The target was a histidine kinase, or possibly a single domain of one. Its binding site was mostly helical, with a hydrophobic patch bordered by polar and charged residues.

Target sequence: MSDAPLERRELLHQLRNRLNVMGFALYALRSDSSKPMETLRSAHQSATALLNQLGEQERAAERGQDAPTDAASRDTVGN

The binder was an antibody Fv, with VH and VL each numbered sequentially.

Starting design: VH: EVQLVQSGAEVKKPGSSVKVSCKASGGTLSNYLVSWVRQAPGQGLEWMGGILPIYGIANYAQKFQGRVTITADESTSTAYMELSSLRSEDTAVYYCARDGTDILYLDIWGQGTLVTVSS VL: NFMLTQPHSVSESPGKTVTISCTRSSGSIGGNSVYWYQQRPGSAPTTVIYRNSERPSGVPDRFSGSIDSSSNSASLTISGLKTEDEADYYCQSDDDIRQQAVFGGGTKLTVL

The predicted pose of the binder on its target:
């Protein structure tokens, strides 16, 4: 059993949780329109979008790694 | 095993407020998001808001903004939800839930508290 | 904001397979995890699927979850239906802009 894809998937979940805690605080301060706060919102939104892209790439790679039954089957080793 | 135990059922008049408690036993709330979810009779689940007790930060669904206040007391491992200006459509079962591994995942649920609003 | 749309009800015979859909109105279904809850009458919900396709301990392997990017939907599939599977089922995902849990409208499963 390979541990690398599970470890990466778990790290992506942990990172999302950290971004969501930050988002929770930023949303609570949503009425603050100061330049520093708008900068933080923009940076958080960009980081979240990058994380979503990484998550989509990981799920797409997992779908591509779901090998169909193919000619690599060991049933025909003496072929 | 962590359990969330909620306060008992309440009957309220329109215009009043209700405060429901949610106490963790066999565990803690401090490092988790605690959510409040309601369900009117025969209806679906509706997220009302949540709190991160260790930071004292609460957010609310837009529908309840201004009427709901969610708080927590870390020393007693208890969260509270107070809903004000009650109307008959606020009659529902109110659940608390704690996350597990993902911040808005509702892993552990309380038993629910029926709040009936009638004149 | 986005909505999650589920069929109001589904029914199927014991031993058969049912699939309950959960369609996201805007934004990608695959951007955030999808969770599925089972609720029996008079009881609090319990999780049957988390993180799109994972089963919590104690949930039978006849429960499975999947994501379909092309229809922008998640699905809960219950094979080998049993009468105890008769319940309401809710999908849920996150609004990471507003930091809120968003539930689908729920699906009543009847096992005939």
């Amino acid at each position: 059993m390979s541990d690398a894809p599970l470890e990466r998937r778990e790290l992506l979940h942990q990172l999302r949780n950290r971004l969501n805690v930050m988002g929770f605080a930023l949303y609570a301060l949503r009425s603050d329109s100061s330049k520093p706060m708008e900068t933080l919102r923009s940076a958080h939104q960009s980081a979240t979008a990058l994380l979503n892209q990484l998550g989509e790439q990981e799920r797409a790679a997992e779908r591509g790694q779901d090998a169909p039954t193919d000619a690599a089957s060991r049933d025909t080793v003496g072929n | 095993e962590v359990q969330l135990v909620q306060s008992g059922a309440e009957v309220k008049k329109p215009g009043s407020s209700v405060k429901v408690s949610c106490k963790a036993s066999g565990g803690t709330l401090s490092n988790y998001l605690v959510s409040w979810v309601r369900q009117a009779p025969g209806q679906g689940l509706e997220w009302m808001g949540g709190i991160l007790p260790i930071y004292g930060i609460a957010n609310y669904a837009q529908k309840f903004q201004g009427r709901v206040t969610i708080t927590a007391d870390e020393s007693t491992s208890t969260a509270y939800m107070e809903l004000s200006s009650l109307r008959s459509e606020d009659t529902a079962v109110y659940y608390c839930a704690r996350d597990g591994t993902d911040i808005l995942y509702l892993d552990i649920w309380g038993q629910g508290t029926l709040v009936t609003v009638s004149s | 904001n986005f909505m999650l749309t589920q069929p109001h009800s589904v029914s199927e015979s014991p031993g058969k397979t049912v699939t309950i859909s959960c369609t996201r109105s805007s934004g990608s279904i695959g951007g955030n995890s999808v969770y599925w809850y089972q609720q029996r009458p008079g009881s609090a919900p319990t999780t049957v699927i988390y993180r799109n396709s994972e089963r919590p301990s104690g949930v039978p392997d006849r429960f499975s979850g999947s994501i379909d990017s092309s229809s922008n939907s998640a699905s809960l599939t219950i094979s080998g239906l049993k009468t105890e599977d008769e319940a309401d089922y809710y999908c849920q995902s996150d609004d990471d802009i507003r930091q809120q849990a968003v539930f689908g409208g729920g699906t009543k499963l009847t096992v005939l």

All structures here were predicted, and every verdict on binding was computed from them rather than measured. Antibody residues carry a VH or VL label, and the others belong to the target.

At the start, VH Leu33, VH Leu52, VH Ile57, VH Asn59 and VL Gln99 surrounded target Phe24. CDR-H3 lay against Asn17, Asn20 and Val21, while CDR-L1 reached the charged Arg16, Glu56 and Arg59. Each variant was made from the best design so far and compared with it.

The first swap, VH Ile103Gln, changed a CDR-H3 residue that rested against target Asn20 and Val21 and hydrogen-bonded to Asn17 through its backbone. The variant was predicted to bind far worse. It had no reliable pose, but a polar amide was probably a poor partner for the valine.

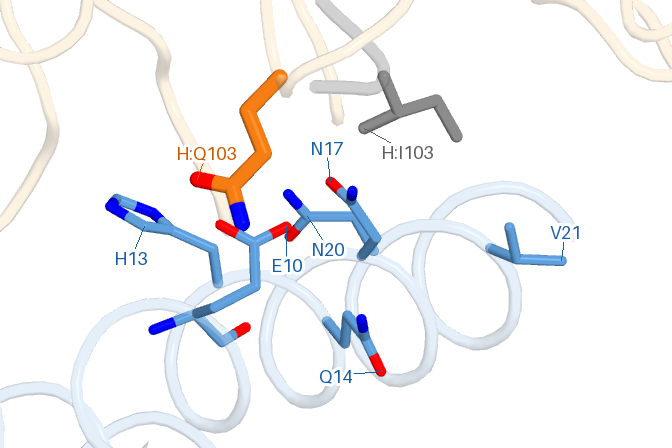
VH Ile103Gln near target Asn17, Asn20 and Val21, with the old side chain gray, the new one orange and target residues blue. The close-ups each come from a single predicted structure, whose polar contacts are dashed; some don't hold up in repeat predictions, and the text doesn't count them.

VL Gly31Ala added a methyl group in CDR-L1, where the glycine backbone hydrogen-bonded to target Arg16 and Glu56. Predicted binding hardly changed, and the swap was not kept. Alanine only grazed Arg16 and Asn52, suggesting that those bonds had contributed little.

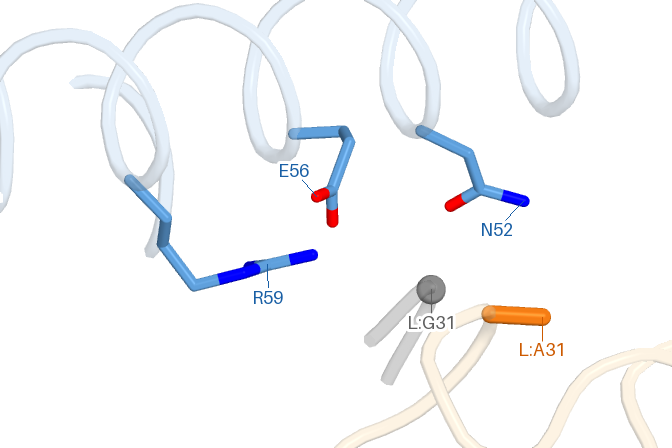
VL Gly31Ala beside target Asn52, Glu56 and Arg59.

VH Asp102Leu, VL Gly30Tyr and VL Gln99Asp came together. The aspartate had brushed target His13 and Asn17, the glycine backbone had bonded to Arg59, and the glutamine had covered Asn20, Gly23 and Phe24. The combination was predicted to destabilize the complex severely. No dependable pose emerged, and a charge beside Phe24 was only one possible cause.

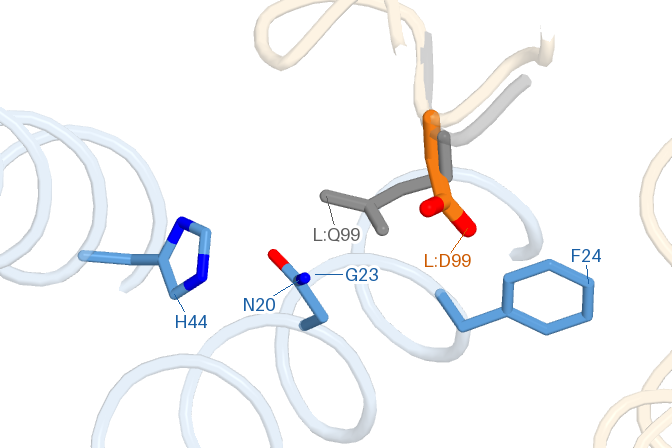
VL Gln99Asp with target Asn20, Gly23, Phe24 and His44.

VH Gly50Lys, VH Thr101Gln and VL Asn32Glu altered, respectively, a light contact with target Phe24, a backbone hydrogen bond to Asn17 and a light contact with Arg16. This variant was predicted to bind worse. Its placement was uncertain, though lysine may have crowded the hydrophobic patch.

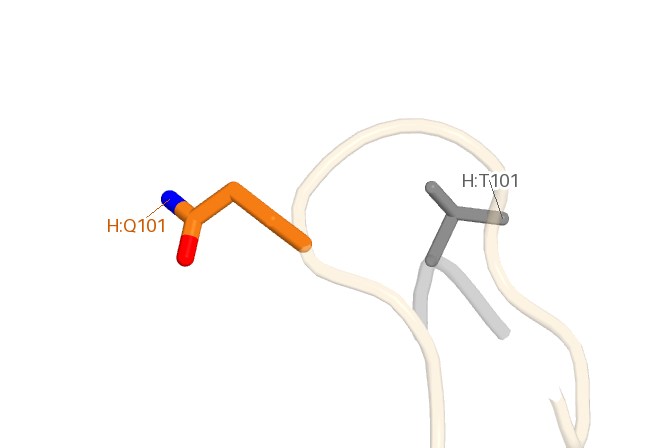
VH Thr101Gln, with no target residue close enough to draw.

VH Tyr55His, VL Asn32Ser and VL Glu54Lys replaced residues that only skimmed target Val21, Arg16 and Arg9, respectively. Together they were predicted to destabilize the complex. The pose was unresolved, and such faint original contacts did not explain the loss.

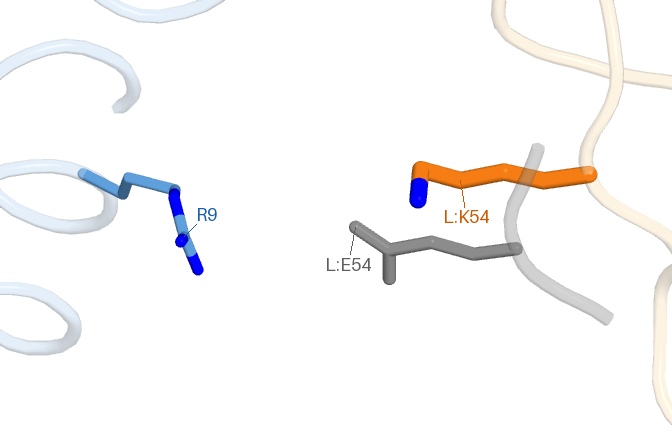
VL Glu54Lys near target Arg9.

VL Gly31Asp revisited the glycine whose backbone bonded to target Arg16 and Glu56. It was predicted to bind better and became the best design so far. Aspartate kept the Arg16 bond, gave up the one to Glu56, and both leaned on and hydrogen-bonded to Asn52. Its carboxylate probably supplied a polar contact that alanine could not.

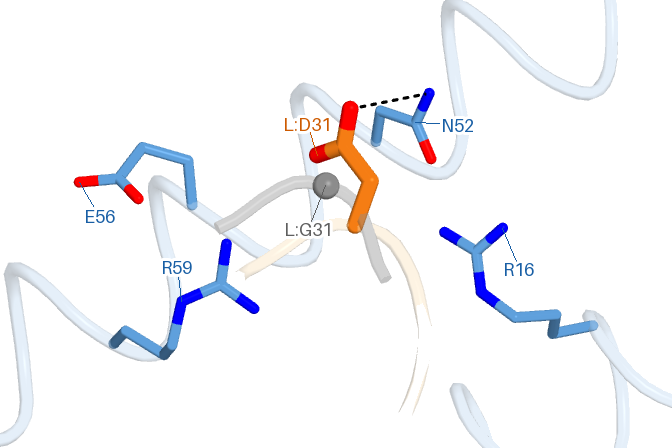
VL Gly31Asp among target Arg16, Asn52, Glu56 and Arg59.

Next came VH Leu33Ile, VH Gly50Ala and VL Gln100Ile. The leucine had pressed against target Phe24, the glycine had grazed that ring, and the glutamine had brushed Tyr27. The variant was predicted to bind much worse. Both new VH residues contacted Phe24, but the pose shifted and CDR-L1 lost its hydrogen bonds to Arg16, Asn52 and Arg59. Reshaping the center may have pulled the edge out of place.

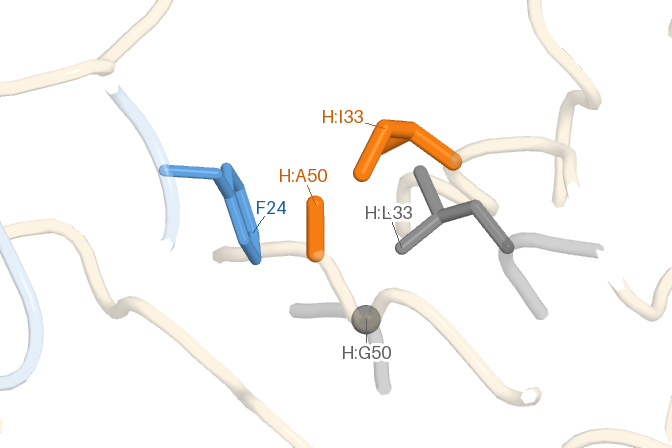
VH Leu33Ile and VH Gly50Ala around target Phe24.

VH Asn59Trp replaced a CDR-H2 residue that hydrogen-bonded to the backbone of target Phe24 and nestled against Phe24, Tyr27 and Ala28. The swap was predicted to destabilize the complex greatly. No trustworthy pose remained, perhaps because the bulky indole could not reproduce the small amide's fit and bond.

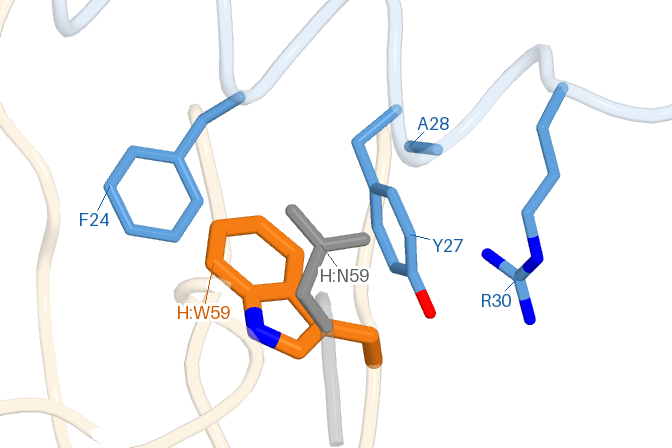
VH Asn59Trp with target Phe24, Tyr27, Ala28 and Arg30.

Another variant combined VH Leu33Tyr, VL Asp31Thr and VL Arg51Tyr. The leucine had touched target Phe24, the aspartate had held Arg16 and Asn52, and the arginine had formed a salt bridge with Glu10 while lying against His13. It was predicted to bind far worse. It could not be placed reliably, leaving both the removed salt bridge and crowding at Phe24 as plausible causes.

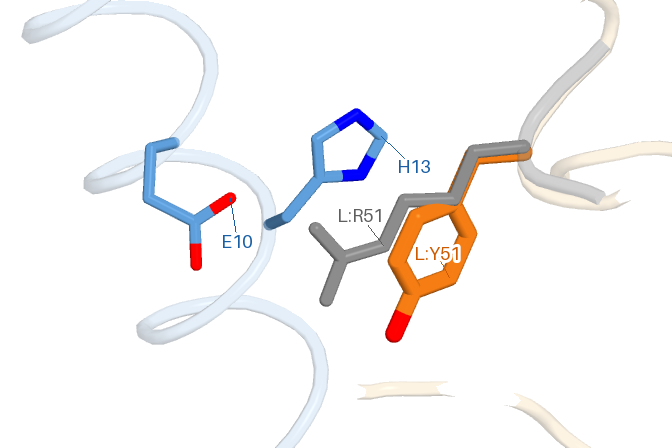
VL Arg51Tyr beside target Glu10 and His13.

VH Ile57Arg changed the CDR-H2 side chain covering target Phe24 and Ala25. Predicted binding was much worse. New contacts were uncertain, but this nonpolar surface probably offered nothing to offset burying a charge.

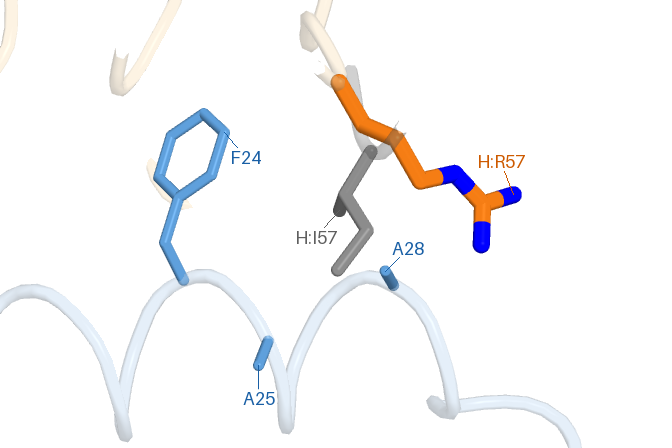
VH Ile57Arg near target Phe24, Ala25 and Ala28.

VH Ile103Leu, VL Asp96Ser and VL Gln99Tyr spanned both CDR3 loops. The isoleucine had contacted target Asn17, Asn20 and Val21, the aspartate had formed a salt bridge with Arg16, and the glutamine had covered Asn20, Gly23 and Phe24. The set was predicted to stabilize the complex and was carried forward. Leucine and tyrosine preserved their predecessors' contacts, and leucine also reached Phe24. Better packing may have outweighed losing both the salt bridge and the bond from VH Thr101 to Asn17, though no single swap could be credited.

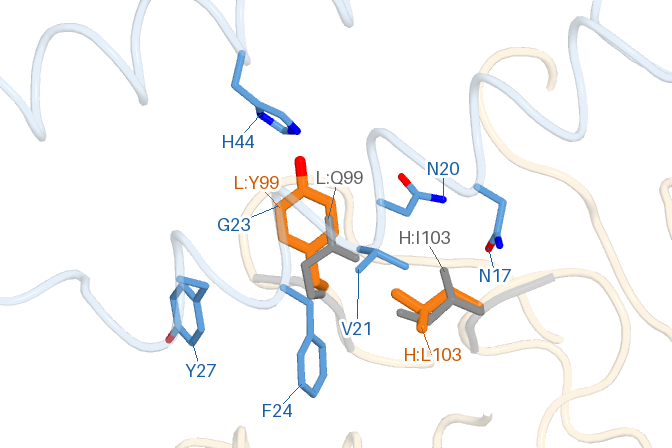
VH Ile103Leu and VL Gln99Tyr with target Asn17, Asn20, Val21, Gly23 and Phe24.

VH Leu103Glu then placed an acid where leucine met target Asn17, Asn20, Val21 and Phe24. The variant was predicted to bind far worse. The pose moved, with glutamate hydrogen-bonding to His13 and resting on Arg16, and VH Leu52 reaching Val21. As with glutamine, a polar side chain seemed unsuited to this position.

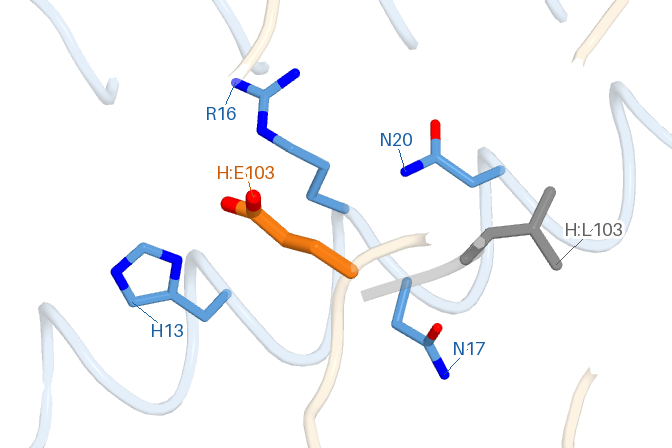
VH Leu103Glu with target His13, Arg16, Asn17 and Asn20.

VH Gly50Ala, VL Asp31Thr, VL Ser33Gly and VL Asn52Phe were tried together. The aspartate had contacted target Arg16 and Asn52, while the glycine, serine and asparagine had grazed Phe24, His13 and Asn79, respectively. The variant was predicted to bind about equally well and was set aside. Alanine settled against Phe24 and phenylalanine against Gly78 and Asn79, while threonine kept only the Arg16 bond and the new glycine made no lasting contact. Gains and losses may have cancelled.

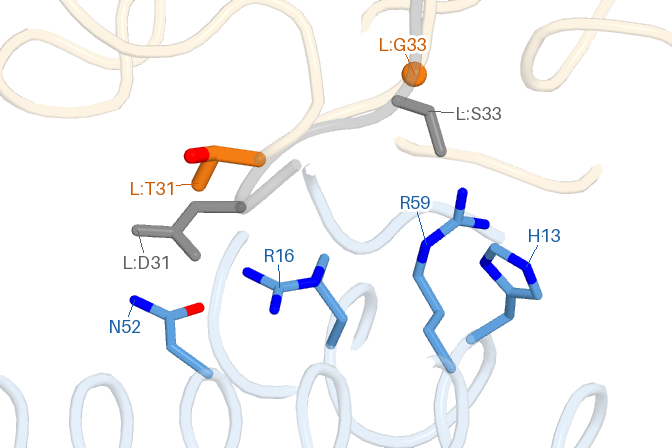
VL Asp31Thr and VL Ser33Gly near target His13, Arg16, Asn52 and Arg59.

VH Asn59Trp returned alongside VL Ser33Gln, VL Arg51Asn and VL Arg98Phe. The asparagine had engaged target Phe24, Tyr27 and Ala28, and the serine had brushed His13. VL Arg51 had held Glu10 and His13, and VL Arg98 had lain against Tyr27. These swaps were predicted to destabilize the complex sharply. No clear pose emerged, and the tryptophan, already costly alone, may have been enough to explain it.

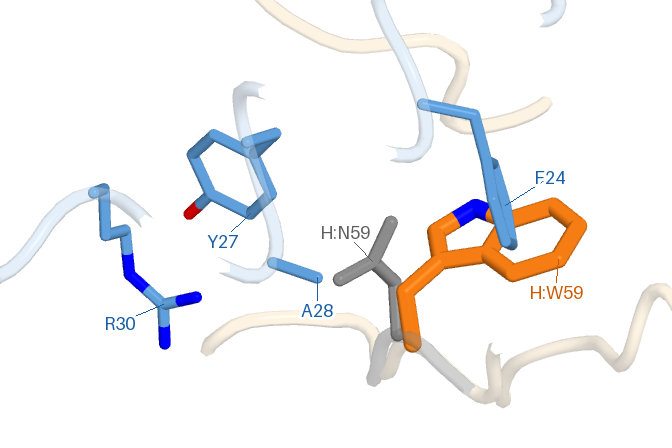
VH Asn59Trp beside target Phe24, Tyr27, Ala28 and Arg30.

VH Ala58Val, VL Asp31Glu, VL Arg51Ile and VL Tyr99Arg formed the next variant. The alanine had skimmed target Phe24 and Ala28, the aspartate had met Arg16 and Asn52, the arginine had held Glu10 and His13, and the tyrosine had covered Asn20, Gly23 and Phe24. Much worse binding was predicted. Without a reliable pose, the missing salt bridge and the new charge near Phe24 remained only suspects.

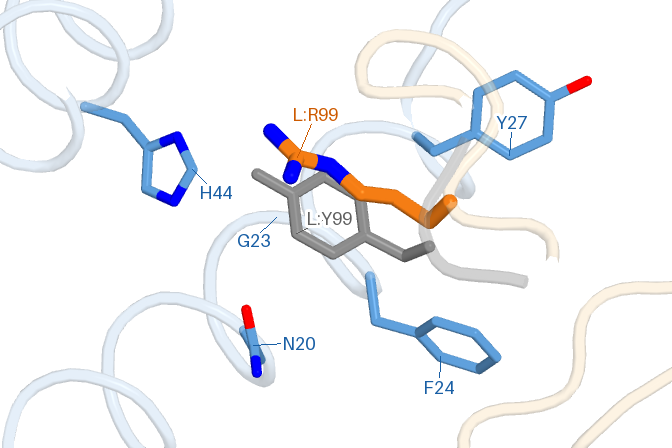
VL Tyr99Arg with target Asn20, Gly23, Phe24, Tyr27 and His44.

VL Gln100Arg changed a CDR-L3 residue that just reached target Tyr27. Predicted stability was essentially unchanged, and the swap was left behind. Arginine found no consistent partner, as might be expected at the rim of an interface.

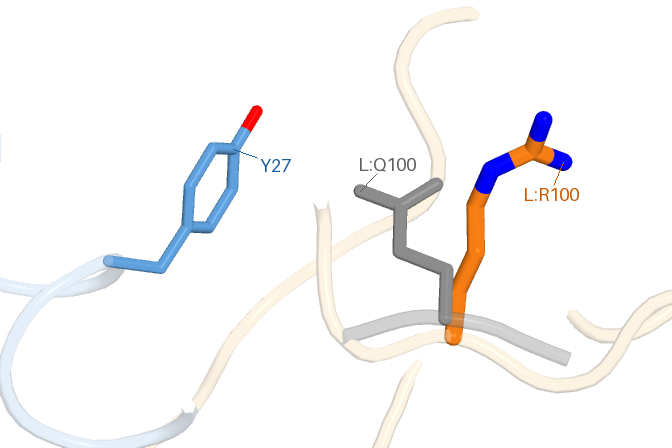
VL Gln100Arg near target Tyr27.

VH Pro53Ala, VH Thr101Pro, VL Asp94Met and VL Ser96Asp changed loosely engaged positions. The threonine had grazed target Asn17 and the aspartate Asn20, while the other two had no steady partners. This variant was predicted to bind better and was kept. The new proline's backbone hydrogen-bonded to Asn17, methionine lay against Asn20, and VL Asn32 gained a hydrogen bond to Asn20. The restored aspartate only brushed Thr48, and alanine made no lasting contact. A stiffer CDR-H3 and a closer fit around Asn20 may have helped, but the swaps were not tested separately.

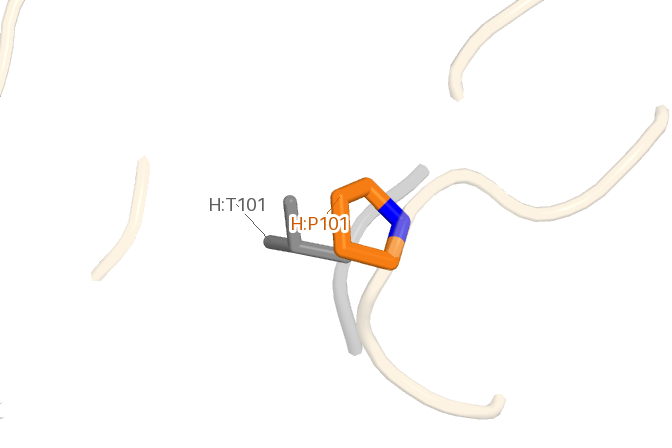
VH Thr101Pro, with no target residue within drawing range.

That variant was the best overall and was predicted to bind far better than the start, with moderate confidence in its modelled interface. It carried VH Pro53Ala, VH Thr101Pro, VH Ile103Leu, VL Gly31Asp, VL Asp94Met and VL Gln99Tyr.

Final design: VH: EVQLVQSGAEVKKPGSSVKVSCKASGGTLSNYLVSWVRQAPGQGLEWMGGILAIYGIANYAQKFQGRVTITADESTSTAYMELSSLRSEDTAVYYCARDGPDLLYLDIWGQGTLVTVSS VL: NFMLTQPHSVSESPGKTVTISCTRSSGSIGDNSVYWYQQRPGSAPTTVIYRNSERPSGVPDRFSGSIDSSSNSASLTISGLKTEDEADYYCQSMDDIRYQAVFGGGTKLTVL

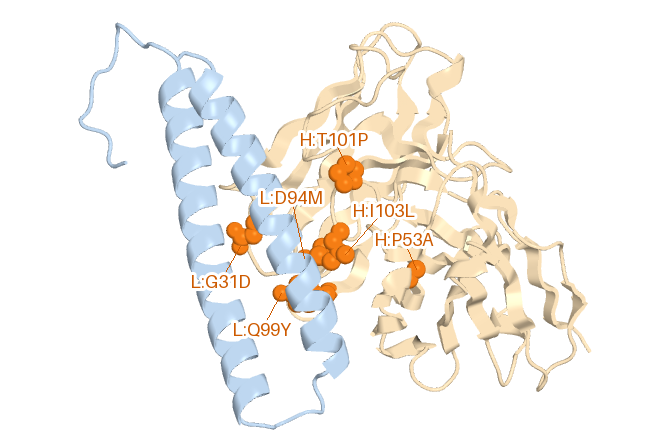
The final complex, with the target pale blue, the binder pale orange and side chains that differ from the start as orange spheres.

Overall, the predictions favored a snug hydrophobic cover over target Val21, Phe24 and Ala25, built from aliphatic side chains at VH 33, 52, 57 and 103. Beside it, they favored a small asparagine at VH 59 to bond with the target backbone. Tyrosine at VL 99, methionine at VL 94 and proline at VH 101 completed the fit around Phe24, Asn20 and Asn17, though each was supported only as part of a group.

At the polar edge, the predictions favored aspartate at VL 31, facing target Arg16, Asn52 and Arg59, with a salt bridge to the last in the final model. Arginine at VL 51 also looked worth keeping opposite Glu10, although it was never changed alone. The clearest things to avoid were polar or charged side chains at VH 103, a charge at VH 57 and bulk at VH 59. Combined swaps also warned against charges at VL 99 and against repacking the center at the expense of the CDR-L1 hydrogen bonds.